# Fitting a nanobody to a DUF4258 protein

The site on this target, a DUF4258 domain-containing protein from Rhodocyclales, mixes greasy side chains with charged ones. A binder must cover the former without stripping water from charges it cannot compensate.

Target: MTPIESFPPSEHQARQWMQEAAEGRRRLLFSLHAEERMQQRKIGRRQIIQVLRTGTVSEPLHQDVRGDWRCNVSGRSAGMRLTVGVVLKQKPDGAWVVVATAFEGE

Starting nanobody: QVQLQESGGGLVQAGDSLRLSCTTSGSKLSFDVMGWFRQAPGEEREFGASIFSDGSTRYADSVKGRFTISRDNAKNTVYLQMNSLKAEDTAVYYCAAAYDDGSGGGAGPEYWGQGTQVTVSS

Predicted starting complex, target first:
């Protein structure tokens, strides 16, 4: 029986979900907005994935205008300090991690 | 340039009703979702309600049954009807909106108004 995932997650649970997504064990998506920002700012997917795997929550969980949960995670990758904005979407097969934006700095 | 402007806030007594409005301008595309948040003194901003382009709605548990969100597309306006107001509903109320971003509507930029004060006295 698959465990029921609770929403909102704790910060610790959100970190676990982001790590799972970075490791391919959870659905990871990139929004069109995130891809535009990555191209503009020369941030690669591998850098994003490294921050999801090893970064620290730098802006706590909050609900967006849709009522979905978001947070920021920050860490270093390839000599840059990056911040990745993430939406945690509740789906029938478990929470999906959606990269919403990415930028250099805090 | 997108602008959201709230109106309709004020001082009311517990048990009263109040309707907030949020009018949008400068948008080239229809918003996929519009919603209301609130922030009480010393608290973090919290989700209240949202209405999607297909007419579906979502509410925080704290306001279900008392608040109703609706929209009038002809006026580019979203409303929050607040009934049976309580002292704990005292807050600055913010309107917010987002476009469909191609990822199931969840990850694009959000646009915010400046807020309108609602004060509910006992």
């Amino acid at each position: 029986m698959t465990p029921i995932e609770s929403f909102p997650p704790s910060e610790h649970q959100a970190r676990q979900w982001m790590q799972e997504a970075a490791e391919g064990r959870r659905r990871l998506l990139f929004s069109l907005h995130a891809e535009e920002r990555m191209q503009q700012r020369k941030i690669g997917r591998r850098q994003i994935i490294q921050v999801l795997r090893t970064g620290t929550v730098s802006e706590p969980l909050h609900q967006d205008v849709r009522g979905d949960w978001r947070c920021n995670v920050s860490g270093r990758s390839a000599g840059m300090r990056l911040t990745v904005g993430v939406v945690l979407k509740q789906k029938p097969d478990g929470a999906w991690v959606v990269v919403a934006t990415a930028f250099e700095g805090e | 340039q997108v602008q959201l402007q709230e109106s309709g806030g004020g001082l009311v007594q517990a048990g009263d009703s109040l309707r907030l409005s949020c009018t949008t301008s400068g948008s080239k595309l229809s918003f996929d979702v519009m919603g209301w948040f609130r922030q009480a003194p010393g608290e973090e901003r919290e989700f209240g309600a949202s209405i999607f382009s297909d007419g579906s709605t979502r509410y925080a548990d704290s306001v279900k049954g008392r608040f109703t969100i609706s929209r009038d597309n002809a006026k580019n306006t979203v409303y929050l009807q607040m009934n049976s107001l309580k002292a704990e509903d005292t807050a600055v109320y913010y309107c917010a909106a987002a476009y469909d971003d191609g990822s199931g509507g969840g990850a694009g930029p959000e646009y915010w108004g400046q807020g309108t004060q609602v004060t509910v006295s006992s």

All structures and binding outcomes here come from computation, not measurement. Numbering runs sequentially along each chain, without an antibody scheme. Each design mutates the incumbent, the best binder so far, and is compared with it.

## CDR3 and the target's strands

Problem: CDR3's Ser103 packs on target Ser31, while Gly105 grazes target Lys89. Should S103G with G105L be considered a gain-of-binding variant?

Solution: Yes, it gains predicted binding and becomes the incumbent. Gly103 has no steady contact, but Leu105 packs on target Leu29 and Val98, and its backbone hydrogen-bonds to Lys89. Covering that hydrophobic patch probably helps, though neither mutation is tested alone.

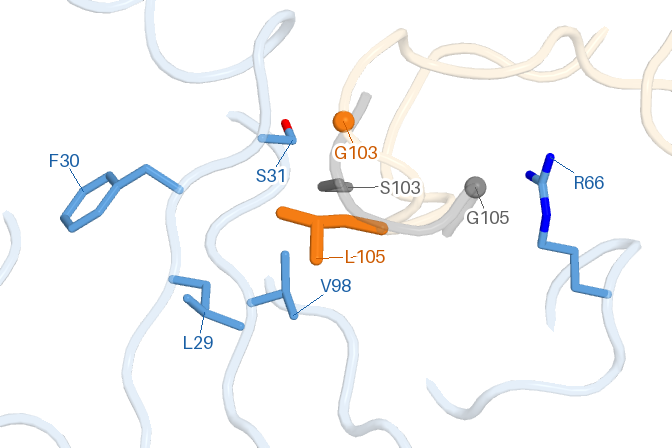
G105L and S103G near target Leu29, Ser31 and Val98, with old side chains gray, new ones orange and target residues blue. Each close-up shows one of several predicted models, with close polar atoms joined by dashes; the text counts only contacts that most of the models share.

Problem: CDR1's Gly35 skims target Val65, and Leu105 covers target Leu29 and Val98. Does G35A with L105Y disrupt association?

Solution: Yes, modelled association weakens. Ala35 packs on Val65 and Tyr105 still covers the patch, but the hydrogen bond to Lys89 disappears, along with others to target Ser31, Val65 and Arg70. Either larger side chain may displace the binder's backbone.

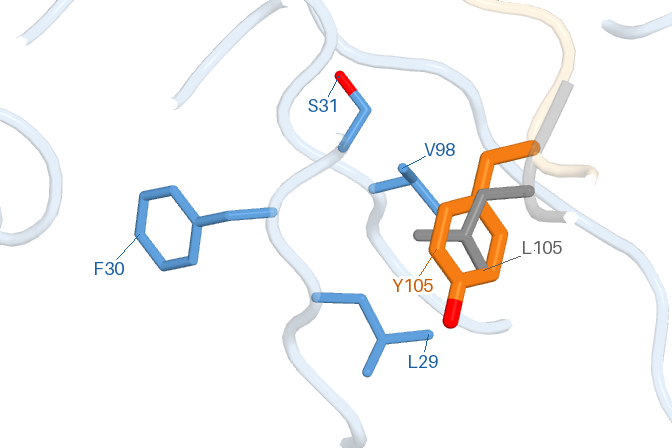
L105Y beside target Leu29, Ser31 and Val98.

## The loop around target Val65

Problem: CDR3's Ala98 hardly reaches target Val65 and Arg66. Glu110 contacts Val65 and forms a salt bridge with target Arg70, but sits near target Asp64, a like charge. How would you describe the impact of A98I with E110Y?

Solution: Positive, by prediction, and both carry forward. Ile98 packs across Asp64, Val65 and Arg66. Tyr110 packs on Asp64, Val65 and Arg70, retaining a hydrogen bond to Val65's backbone. Binder Asp101 also gains hydrogen bonds to the backbone of target Leu32 and His33. Fuller packing and relief of repulsion plausibly outweigh the lost salt bridge.

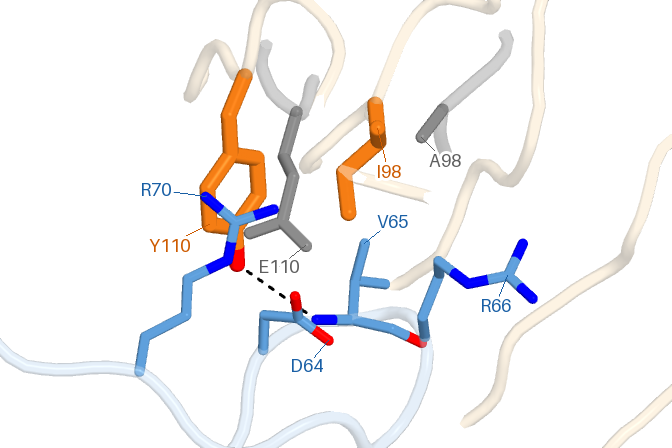
E110Y and A98I with target Asp64, Val65, Arg66 and Arg70.

Problem: Gly35 lies at the edge of target Val65, and Leu105 rests on target Leu29, Ser31 and Val98. What consequence does G35I with L105V have?

Solution: Predicted binding becomes much weaker, and the nanobody docks differently. Ile35 meets target His62, while Val105 only brushes target Arg70. Added bulk at 35 or shorter reach at 105 may undermine the earlier fit.

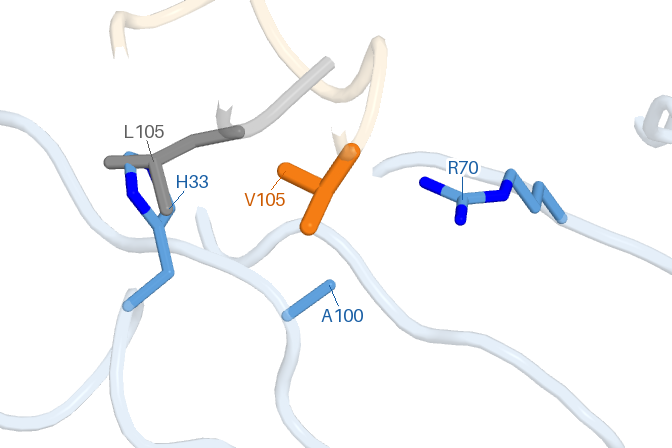
L105V near target His33, Arg70 and Ala100, with the old binder laid onto the new pose.

Problem: CDR2's Ser50 and CDR3's Tyr110 both hydrogen-bond to the backbone of target Val65. Does S50Y with Y110F help or harm binding?

Solution: It harms predicted binding greatly, leaving no reliable docked structure. Phenylalanine lacks tyrosine's hydroxyl, and a ring at 50 may not fit where serine does, so both bonds could be at risk.

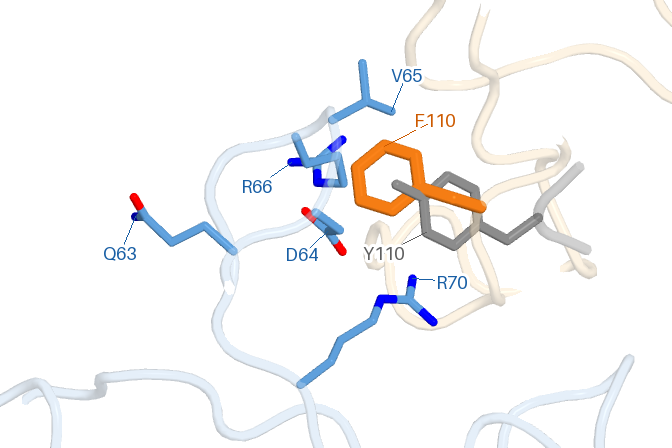
Y110F, laid onto the earlier pose, near target Asp64, Val65 and Arg70.

Problem: Ile98 spans target Asp64 to Arg66, and Leu105 covers the target's Leu29 patch. Should I98M with L105D be considered a gain-of-binding variant?

Solution: No, it loses much of its predicted binding. Met98 gives up Asp64. Asp105 keeps target Val98 and the backbone bond to Lys89 but leaves Leu29 and Ser31. A carboxylate is probably a poor cover for hydrophobic surface.

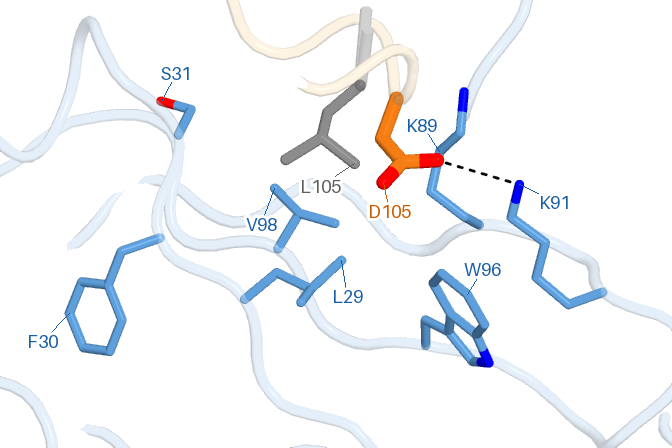
L105D among target Leu29, Ser31, Lys89 and Val98.

## CDR1 and CDR2 against target Val65 and Arg66

Problem: CDR1's Val33 packs on target Val65 and Arg66, with Gly35 just touching Val65. Does V33W with G35S disrupt association?

Solution: Yes, severely in the model, which finds no dependable pose. Both mutations add volume beside Val65, so crowding is a reasonable guess.

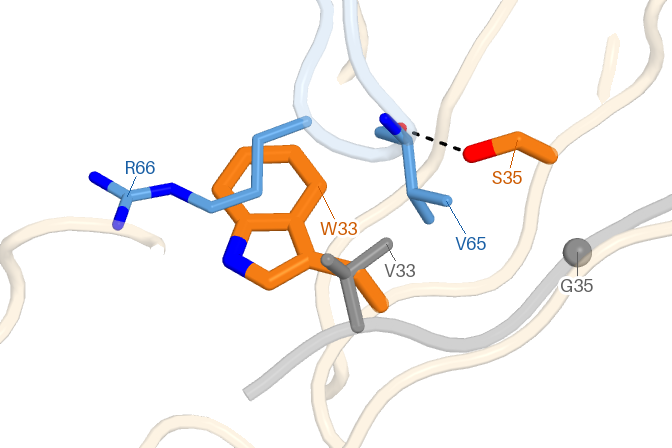
V33W and G35S with target Val65 and Arg66.

Problem: Val33 contacts target Val65 and Arg66, and CDR2's Arg58 hydrogen-bonds to Val65's backbone. How would you describe the impact of V33G with R58K?

Solution: Strongly negative, the prediction says. Gly33 scarcely reaches Val65, and Lys58 only skims target Arg66 and Gly67. Binder Ala96 loses its packing on Val65, and Tyr110 its hydrogen bond there. Removing side-chain support probably loosens the grip on this loop.

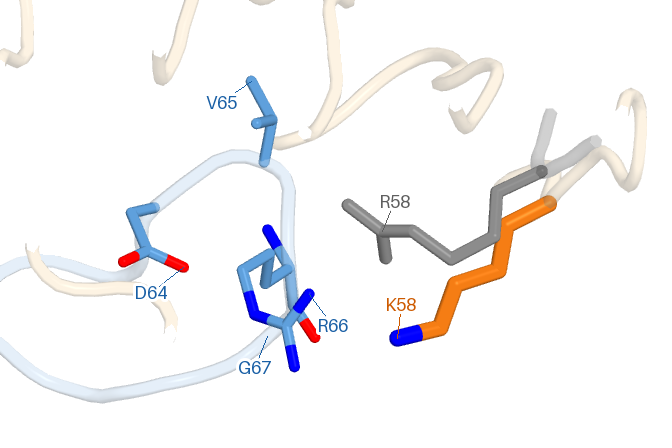
R58K near target Val65, Arg66 and Gly67.

Problem: Gly35 borders target Val65, and CDR2's Phe52 lies against target Arg66. What consequence does G35K with F52S have?

Solution: Computed binding becomes far weaker, with no trustworthy pose. Lysine may force a long, charged chain into little space, while serine removes an aromatic face well suited to arginine.

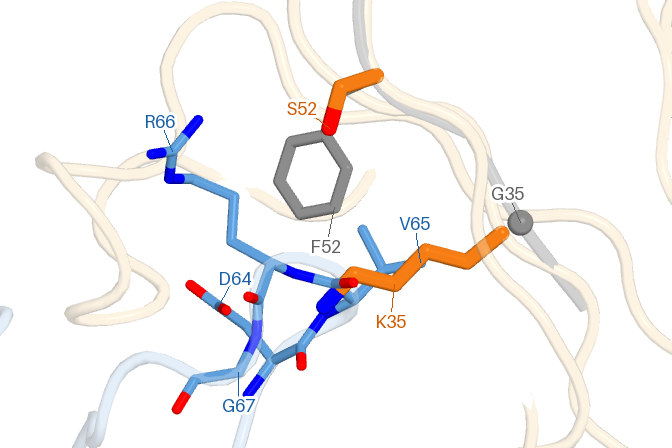
F52S and G35K, laid onto the earlier pose, near target Val65 and Arg66.

## CDR3 along target Ser31 to His33

Problem: Ile98 packs on the target's Val65 loop, and CDR3's Asp101 hydrogen-bonds to the backbone of target Leu32 and His33. Does I98T with D101E help or harm binding?

Solution: It does major harm to predicted binding. Thr98 touches only Val65. Glu101 keeps the His33 bond but trades the Leu32 bond for one to target Ser31, and binder Ser50, Leu105 and Ala107 lose hydrogen bonds. Reduced packing and a longer acid may together shift CDR3.

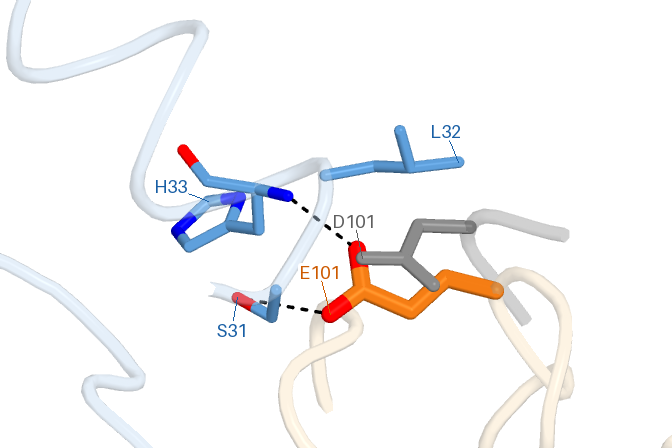
D101E beside target Ser31, Leu32 and His33.

Problem: Phe52 packs on target Arg66, and CDR3's Gly108 grazes target His33. Should F52L with G108Q be considered a gain-of-binding variant?

Solution: No, predicted binding falls sharply and no convincing complex emerges. Leucine cannot offer arginine an aromatic ring, and glutamine may restrict a bend that glycine allows.

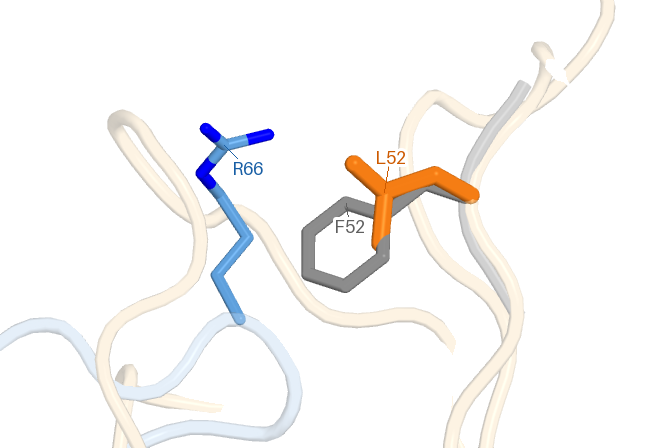
F52L, laid onto the earlier pose, beside target Arg66.

Problem: CDR3's Ala107 packs on target Ala100 and bonds through its backbone to target Ser31, while Pro109 rests on target His33. Does A107S with P109H disrupt association?

Solution: Yes, modelled association suffers greatly. Ser107 moves to His33, His109 finds no lasting partner, and binder Asp101 loses target Leu32. The small methyl group and rigid proline probably help seat the loop.

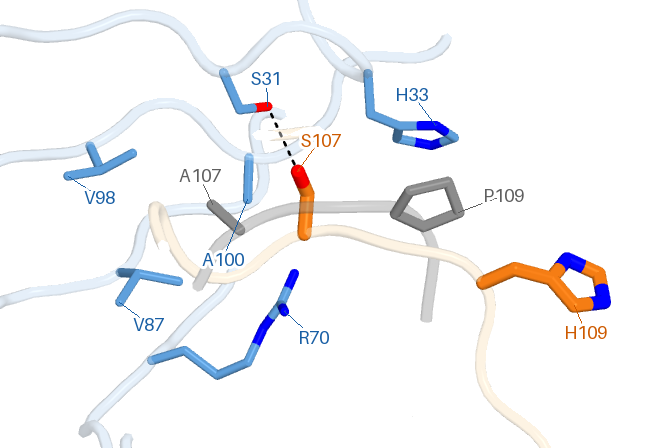
A107S and P109H near target Ser31, His33 and Ala100.

Problem: Leu105 covers target Leu29 and Val98, and Pro109 contacts target His33. How would you describe the impact of L105S with P109K?

Solution: Very negative, most likely, as the prediction yields no credible pose. Losing both a hydrophobic anchor and proline's stiffness could unsettle CDR3.

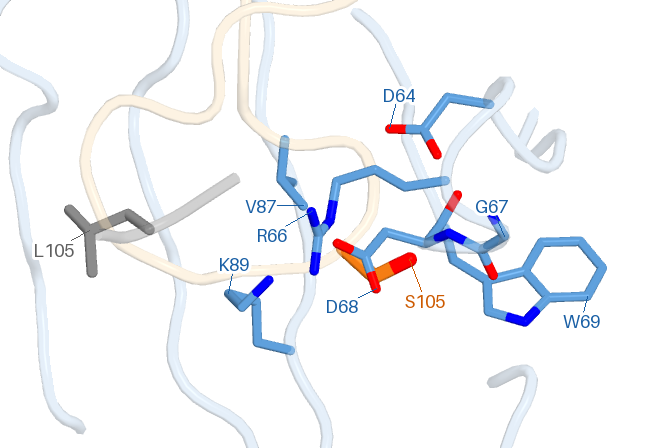
L105S, laid onto the earlier pose, near target Arg66, Val87 and Lys89.

## CDR1 and CDR3 across the site

Problem: Val33 packs on target Val65 and Arg66, and the backbone of CDR3's Gly106 hydrogen-bonds to target Arg70. What consequence does V33L with G106S have?

Solution: Expected binding becomes much weaker, and the docking is uncertain. Position 33 may need valine's particular shape, or 106 glycine's backbone freedom; no contacts are available to decide.

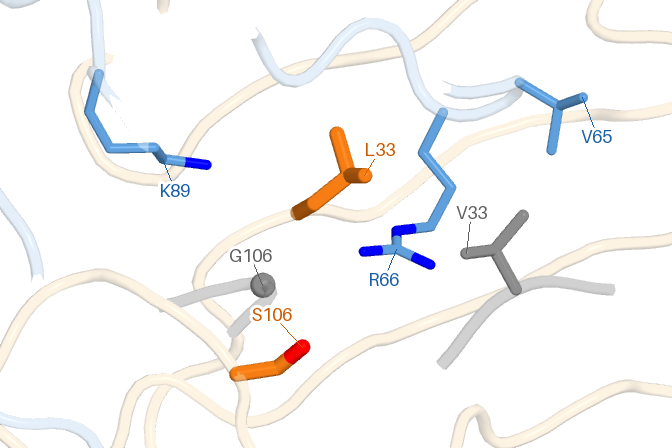
G106S and V33L with target Val65, Arg66 and Lys89.

Problem: Ile98 lies across target Asp64 to Arg66, and Asp101 holds the backbone of target Leu32 and His33. Does I98Q with D101M help or harm binding?

Solution: It harms predicted binding badly. Gln98 exchanges its packing for a hydrogen bond to Arg66. Met101 bonds to Leu32 backbone to backbone and packs on His33, but loses the hydrogen bond there. Binder Gly106, Ala107 and Pro109 also lose contacts. The polar and greasy roles seem misplaced when swapped.

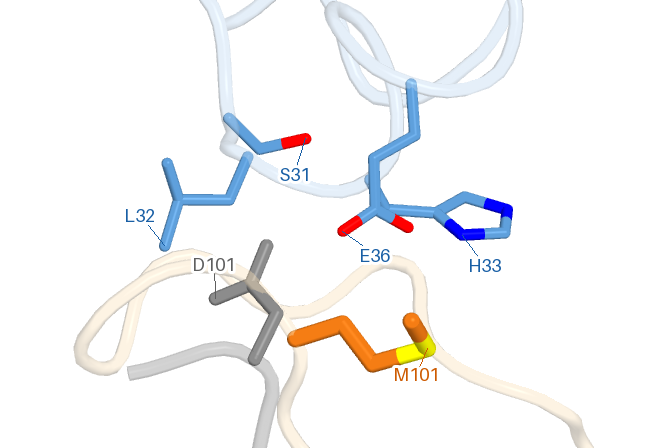
D101M near target Ser31, Leu32 and His33.

Problem: CDR1's Lys28 has no steady target contact, and Gly103 barely reaches target Leu32. Should K28T with G103S be considered a gain-of-binding variant?

Solution: Yes, it gains predicted binding, and both mutations are kept. The restored Ser103 packs on Leu32, which may help and suggests that its earlier removal was unnecessary. Thr28 stays off the target, so contacts cannot explain any contribution from it.

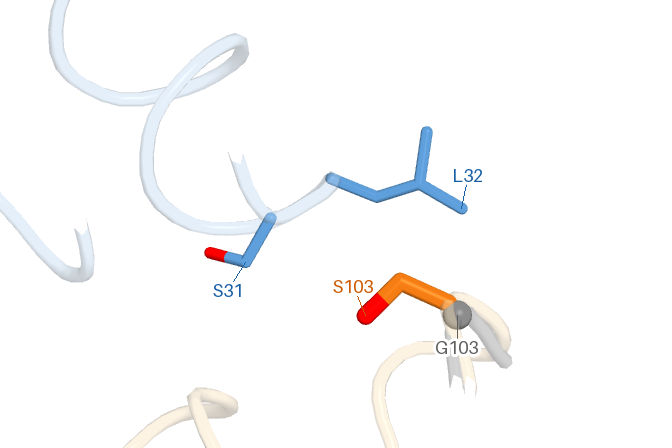
G103S beside target Ser31 and Leu32.

## What the target wants

This last design is the best overall. It carries K28T, A98I, G105L and E110Y, and is predicted to bind far better than the start, with a confidently modelled interface.

Final nanobody: QVQLQESGGGLVQAGDSLRLSCTTSGSTLSFDVMGWFRQAPGEEREFGASIFSDGSTRYADSVKGRFTISRDNAKNTVYLQMNSLKAEDTAVYYCAAIYDDGSGLGAGPYYWGQGTQVTVSS

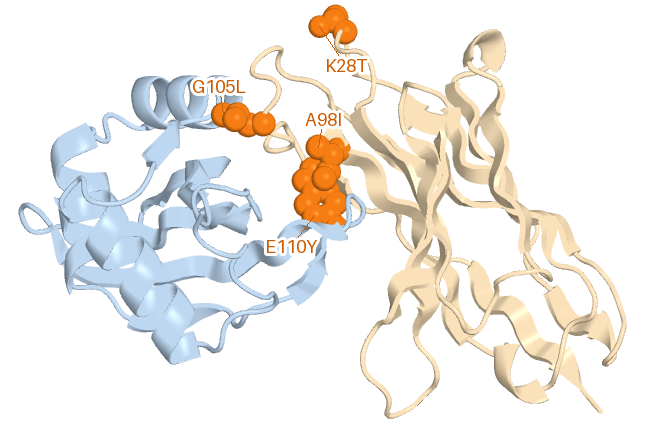
The final complex, with the target pale blue, the binder pale orange and side chains that differ from the start as orange spheres.

Around target Val65 and Arg66, the predictions favor close packing from binder Val33, framework Phe37, Ala96, Ile98 and aromatic Phe52, with hydrogen bonds from Ser50 and Tyr110 and a salt bridge from Asp32. They favor leucine at binder 105 over target Leu29 and Val98, and a short acid at 101 against the backbone of target Leu32 and His33, with Ser103 alongside. Compact Gly106, Ala107, Gly108 and Pro109 appear to seat CDR3.

The predictions discourage any side chain at binder 35, resizing Val33, losing the ring at 52, replacing Pro109, and polar residues at 98 or 105. Because every mutation comes paired with another, these preferences remain inferences.